A nanobody against small ribosomal subunit protein bS6

The target is small ribosomal subunit protein bS6 from Bacillota: MRAYELMYIIRPDLDDEAINDVIEKFNQLIANNGGEVVNVNRWGKRRLAYEIDDYREGYYVLEHFNGEPATERELERVLKITDAIIRHLITKKE

The starting binder is a nanobody of 118 residues: QVQLVETGGGLVQAGGSLRLSCATSGFIGYILAEGWYRQAPGKERELVASIDTFGYINYADSVKGRFTISRDNAKNTISLEMNSLKPDDTAVYYCNIETMGDEQTQNWGQGTQVTVSS

Predicted structure:
């Protein structure tokens, strides 16, 4: 297993329940694809440095997970097609 | 403690070029964005250019096509290449790093004066 860091921004117009559902979806996706979530830091709604797609703020989440290259690939794929995600970045920590 | 030191300001004729540099060190938490802001006399400080942690670059409309922001992670340096300078670009230019620790924080350098003569 390799150590990864995932940062993503959820659109801010979702309520708390919907935001929690998004976070749980990706945590489950990691687990279902040979990975293990190490921690989840919910930074909450923050102002963006500049406007993205008419949003001036977003809900930031920082996660550390362990996984395989296949874990990262599937996570990247689903993040890219999820409308609720404004931005994402997966970084290998090894 | 985030430390920011700007260099490269000065007096230049309209149409000329300058390169600003910002040496950065001492990060606390995570960097969310890095960039350059400017403040002309009697005006509010405005964003000129930024690079966010996701690699996206944003420019103010007034500088698009003339200014280029870049980051050298090996040197911990943020640079602003300024071309085709206009008198309206006259301002104090500030390096900024936005960080996330316990709270989201803007960290500013001391500023460097850019004066564009007609």
């Amino acid at each position: 297993m390799r150590a990864y860091e995932l940062m993503y921004i959820i659109r801010p117009d979702l309520d708390d329940e919907a935001i929690n559902d998004v976070i749980e979806k990706f945590n489950q996706l990691i687990a279902n694809n040979g990975g293990e979530v190490v921690n989840v830091n919910r930074w909450g709604k923050r102002r963006l440095a500049y406007e993205i797609d008419d949003y001036r703020e977003g809900y930031y989440v920082l996660e550390h997970f362990n996984g395989e290259p296949a874990t990262e690939r599937e996570l990247e794929r689903v993040l890219k097609i999820t409308d609720a995600i404004i931005r994402h970045l997966i970084t290998k920590k090894e | 403690q985030v430390q920011l030191v700007e260099t490269g300001g000065g007096l230049v004729q309209a149409g000329g070029s300058l390169r600003l540099s910002c040496a950065t060190s001492g990060f606390i938490g995570y960097i969310l964005a890095e960039g350059w802001y400017r403040q002309a006399p009697g005006k509010e400080r405005e964003l000129v250019a930024s690079i966010d942690t996701f690699g996206y670059i944003n420019y103010a409309d007034s500088v698009k096509g003339r200014f280029t922001i870049s980051r050298d992670n090996a040197k911990n340096t943020i640079s602003l290449e300024m071309n085709s300078l206009k008198p309206d670009d006259t301002a104090v230019y500030y390096c900024n790093i936005e960080t996330m620790g316990d709270e989201q924080t803007q960290n500013w350098g001391q500023g460097t004066q850019v004066t564009v003569s007609s």

The site lies mostly on the target's strands. There M7, I9, W43, Y60, L62 and L89 offer nonpolar surface among the more polar E5, R46, R47, H64, R87 and H88, while a loop contributes A49 and Y50. Numbering is sequential along each chain and follows no antibody scheme. All structures and outcomes here are computed, and none comes from an experiment.

At the start, the binder's CDR1 places Y30 against target E5, W43 and L62. CDR2 sets F54 among several strand residues, Y56 on target R87, and D52 and N58 on target Y50. CDR3 reaches target W43 and R46 through M100, and the backbone of target R47 through Q104. Each trial alters the working design, the best so far, and is judged against it.

The first trial is Y56F, and the predicted call is about even. Phenylalanine rests on target R87 as tyrosine does, which suggests that the hydroxyl adds little to this contact. The working design keeps Y56.

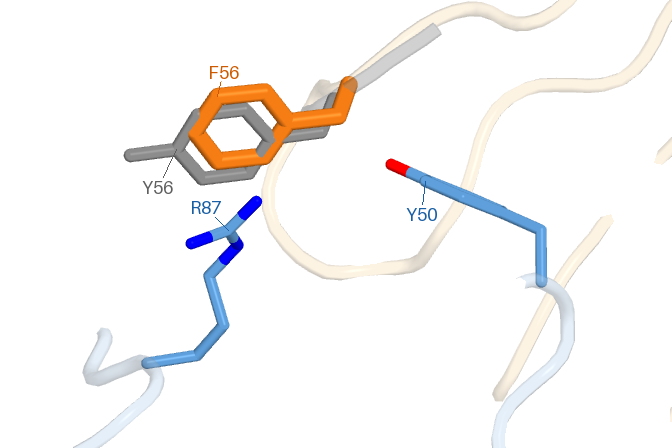
Y56F beside target Y50 and R87, with the old side chain gray, the new one orange and target residues blue. Here and below, any dashes link polar atoms that lie close in one sampled model; the text goes by what most predictions agree on, which may be fewer bonds.

Next comes F54Y, whose computed consequence for complex formation is a large loss. Binder F54 lies against target M7, I9, R87, H88 and L89. The variant cannot be placed reliably, but a plausible cause is that the added hydroxyl finds neither room nor a partner in this largely nonpolar patch.

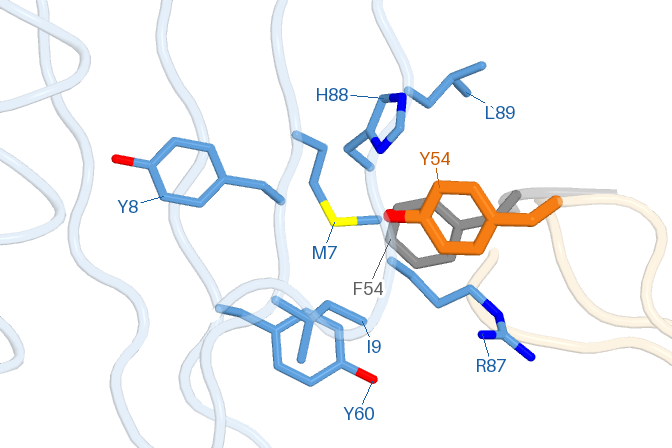
F54Y with target M7, I9, R87, H88 and L89.

Of the working design and the M100Y variant, the better predicted binder is the working design. Its flexible methionine fits against target W43 and R46. A broad, rigid ring may fit that space less well, although the variant's modelled complex is too uncertain to show it.

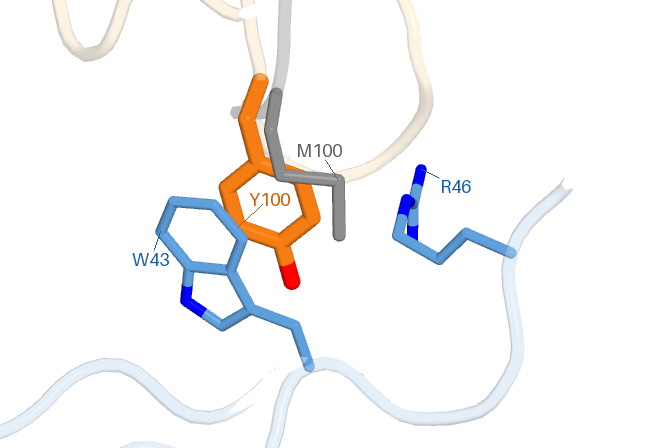
M100Y with target W43 and R46.

With Y30M, the binder is expected to hold the target less avidly. Tyrosine makes a hydrogen bond to target E5 while lying against that residue, W43 and L62. No dependable structure emerges for the variant, but methionine has neither the hydroxyl nor the flat ring used in those contacts.

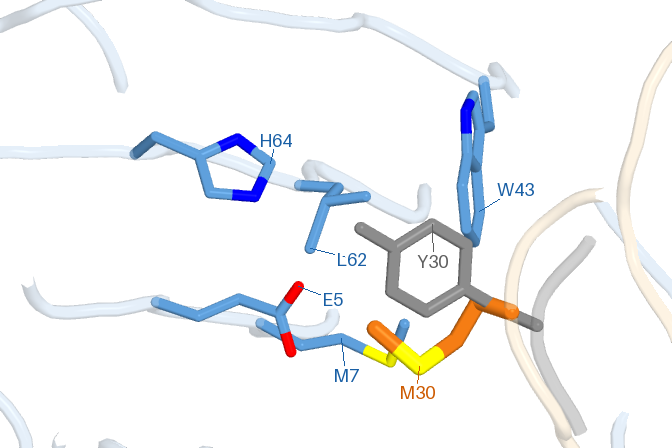
Y30M with target E5, M7, W43, L62 and H64.

Next to the working design, the Y56K variant is predicted to bind worse. The change replaces the ring on target R87 with a positive side chain whose position is uncertain. Since phenylalanine serves here, losing the ring or bringing like charges together are reasonable explanations.

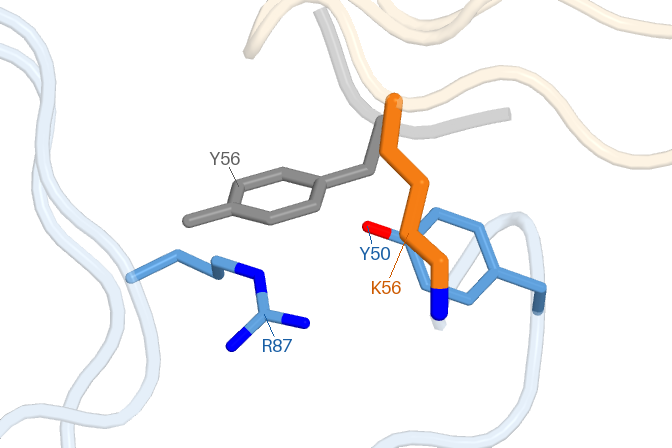
Y56K with target Y50 and R87.

Given D52F, the expectation is greatly diminished binding. Binder D52 both touches target Y50 and forms a hydrogen bond with it. Phenylalanine cannot make that bond and needs much more room. Either could matter, and the variant yields no trustworthy arrangement to tell them apart.

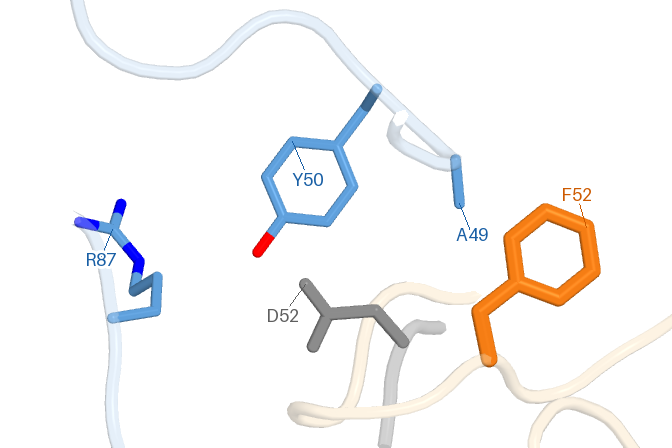
D52F with target A49, Y50 and R87.

For D52M, the predicted verdict is far worse, again without a settled binding geometry. Methionine is more pliable than phenylalanine, so its failure points toward the loss of aspartate's compact carboxylate beside target Y50.

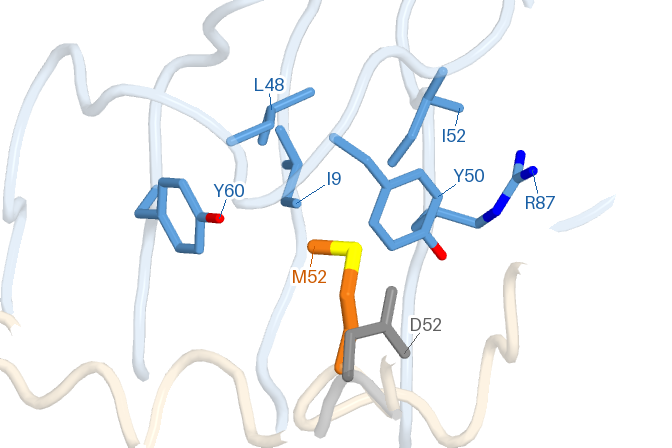
D52M with nearby target residues, including Y50, Y60 and R87.

The modelled effect of F54M on complex formation is a loss. Methionine preserves the nonpolar character of the position, though where it would sit is unclear. Taken with the tyrosine result, this suggests that the patch around target M7, I9 and L89 prefers a flat ring with no polar tip.

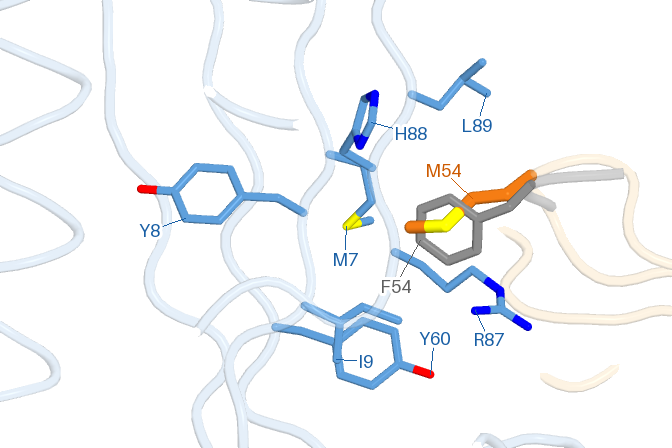
F54M with target M7, I9, R87, H88 and L89.

Between the working design and the N58Y variant, the prediction favors the variant. Both side chains lie against target Y50, but tyrosine offers a wider face, and contact between two aromatic rings probably accounts for the gain. N58Y joins the working design.

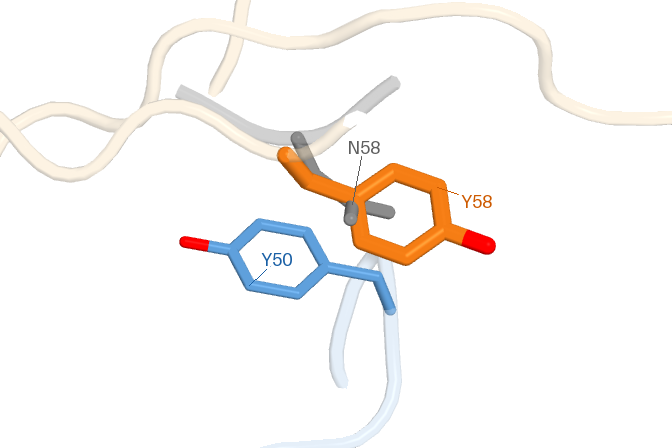
N58Y with target Y50.

With E98D, in CDR3, the binder is predicted to hold the target more avidly. Glutamate only grazes target R47 and A49, and the shorter aspartate grazes R47 alone, so these contacts do not explain the gain. Elsewhere, binder F54 now also reaches target Y60, perhaps through a small shift in how the nanobody sits. E98D is carried forward.

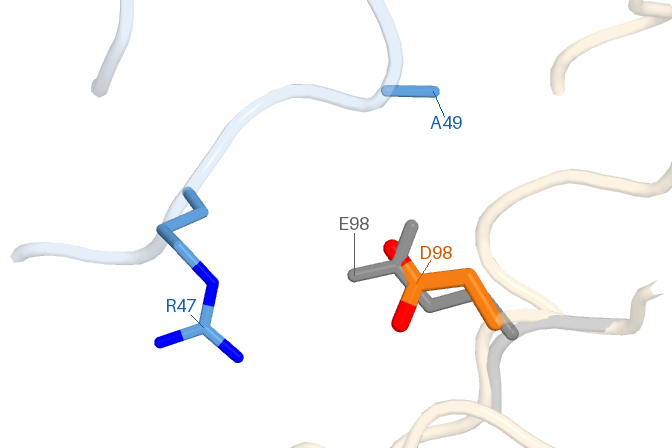
E98D with target R47 and A49.

Compared with this working design, the Y30L variant binds far worse in the model. Leucine keeps contact with target W43 and meets M7, but gives up L62 and the hydrogen bond to E5. Binder Q104 also loses its bond to the backbone of target R47. As with methionine, nonpolar bulk alone seems a poor substitute for tyrosine.

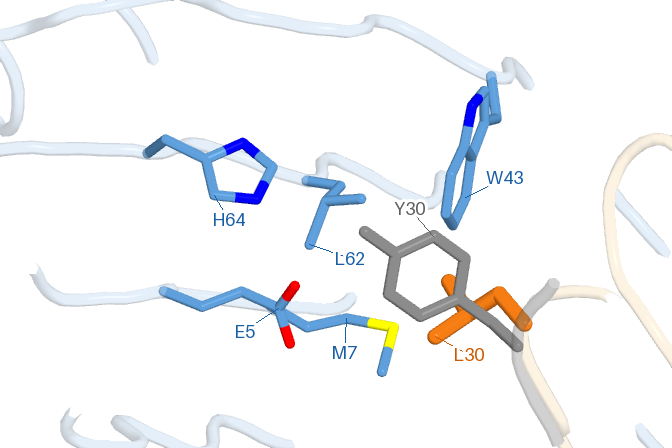
Y30L with target E5, M7, W43, L62 and H64.

Given M100Q, binding is expected to be essentially unaltered. Glutamine still lies on target W43 and exchanges methionine's packing against target R46 for a hydrogen bond. The new bond may just repay the cost of taking an amide out of water. The working design retains M100.

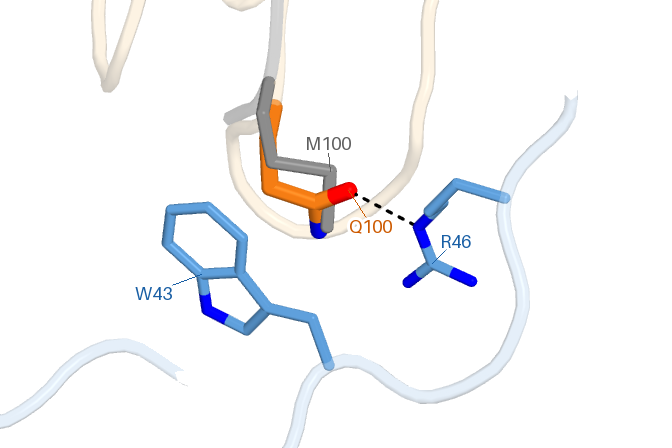
M100Q with target W43 and R46.

F54Y is tried again, now alongside Y58 and D98, and the computed call is far worse. In this background F54 touches target Y60 as well as its original partners. The tyrosine variant again has no reliable placement, and the intervening changes appear to do nothing to accommodate its hydroxyl.

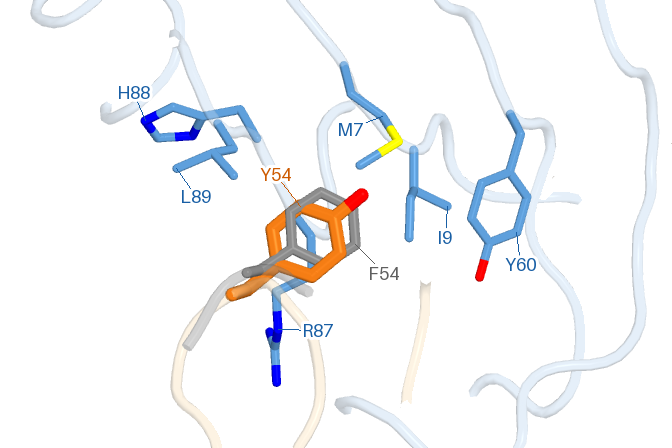
F54Y with target M7, I9, Y60, R87, H88 and L89.

For D52N, the predicted consequence is a large loss of binding. In the working design, D52 forms a salt bridge with target R87 besides its hydrogen bond to target Y50. Asparagine is nearly the same size and can form hydrogen bonds, but is neutral. Although its geometry is uncertain, the result implicates the negative charge, which phenylalanine and methionine also lack.

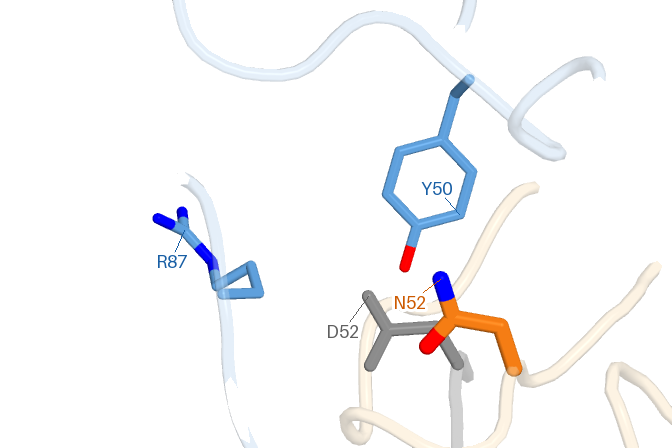
D52N with target Y50 and R87.

Of the working design and its CDR1 variant L32T, the stronger modelled binder is the variant. Leucine merely brushes target W43 and Y60, and threonine brushes M7 and Y60. The larger differences lie elsewhere: the backbones of binder G101 and D102 gain hydrogen bonds to target R46, and binder M100 gains contact with target Y60 as F54 loses it. The smaller residue may let CDR3 settle closer to the target. L32T is kept.

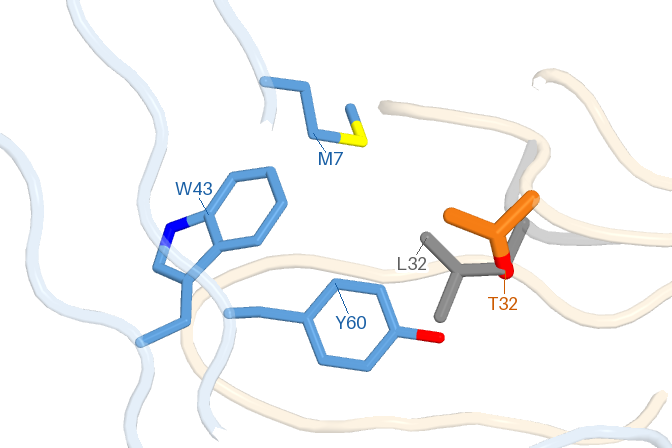
L32T with target M7, W43 and Y60.

With Y58I, the binder is expected to hold the target much less avidly. Isoleucine still touches target Y50, so the contacts alone do not account for so large a drop. As tyrosine outperforms asparagine too, its flat aromatic face is probably what counts. Y58 stays.

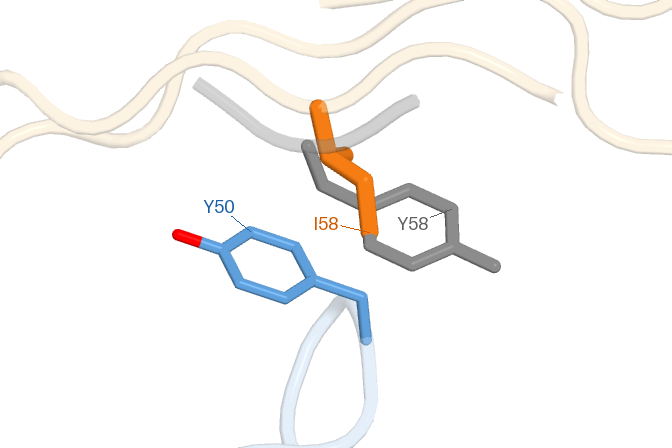
Y58I with target Y50.

The best design overall carries L32T, N58Y and E98D. Its interface is modelled with confidence, and it is predicted to bind far better than the starting nanobody. Its sequence is: QVQLVETGGGLVQAGGSLRLSCATSGFIGYITAEGWYRQAPGKERELVASIDTFGYIYYADSVKGRFTISRDNAKNTISLEMNSLKPDDTAVYYCNIDTMGDEQTQNWGQGTQVTVSS

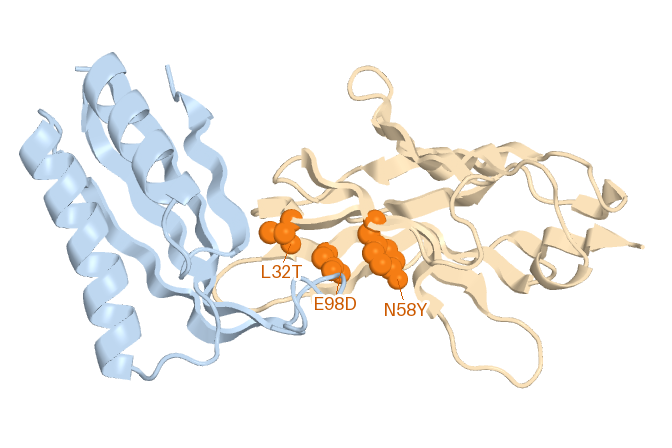
The whole final complex, with the target pale blue, the binder pale orange and the side chains changed by L32T, N58Y and E98D as orange spheres.

The predictions favor a binder that meets this target with aromatic rings and a well-placed negative charge. Binder Y30 bonds to target E5 while covering M7, W43 and L62, and binder F54 supplies a plain ring for target M7, I9 and L89. Binder D52 links target Y50 and R87, with Y58 lying on the former and Y56, for which phenylalanine also serves, on the latter.

Around these, the predictions favor a slender, flexible methionine or glutamine at binder position 100, against target W43 and R46, with CDR3 hydrogen bonds to target R46 and the backbone of R47. The shorter T32 and D98 are preferred at the margins of the contact, where they seem to act indirectly. The binder changes to avoid are aliphatic replacements at 30, neutral residues at 52, a hydroxyl or the loss of the ring at 54, lysine at 56, isoleucine at 58 and tyrosine at 100.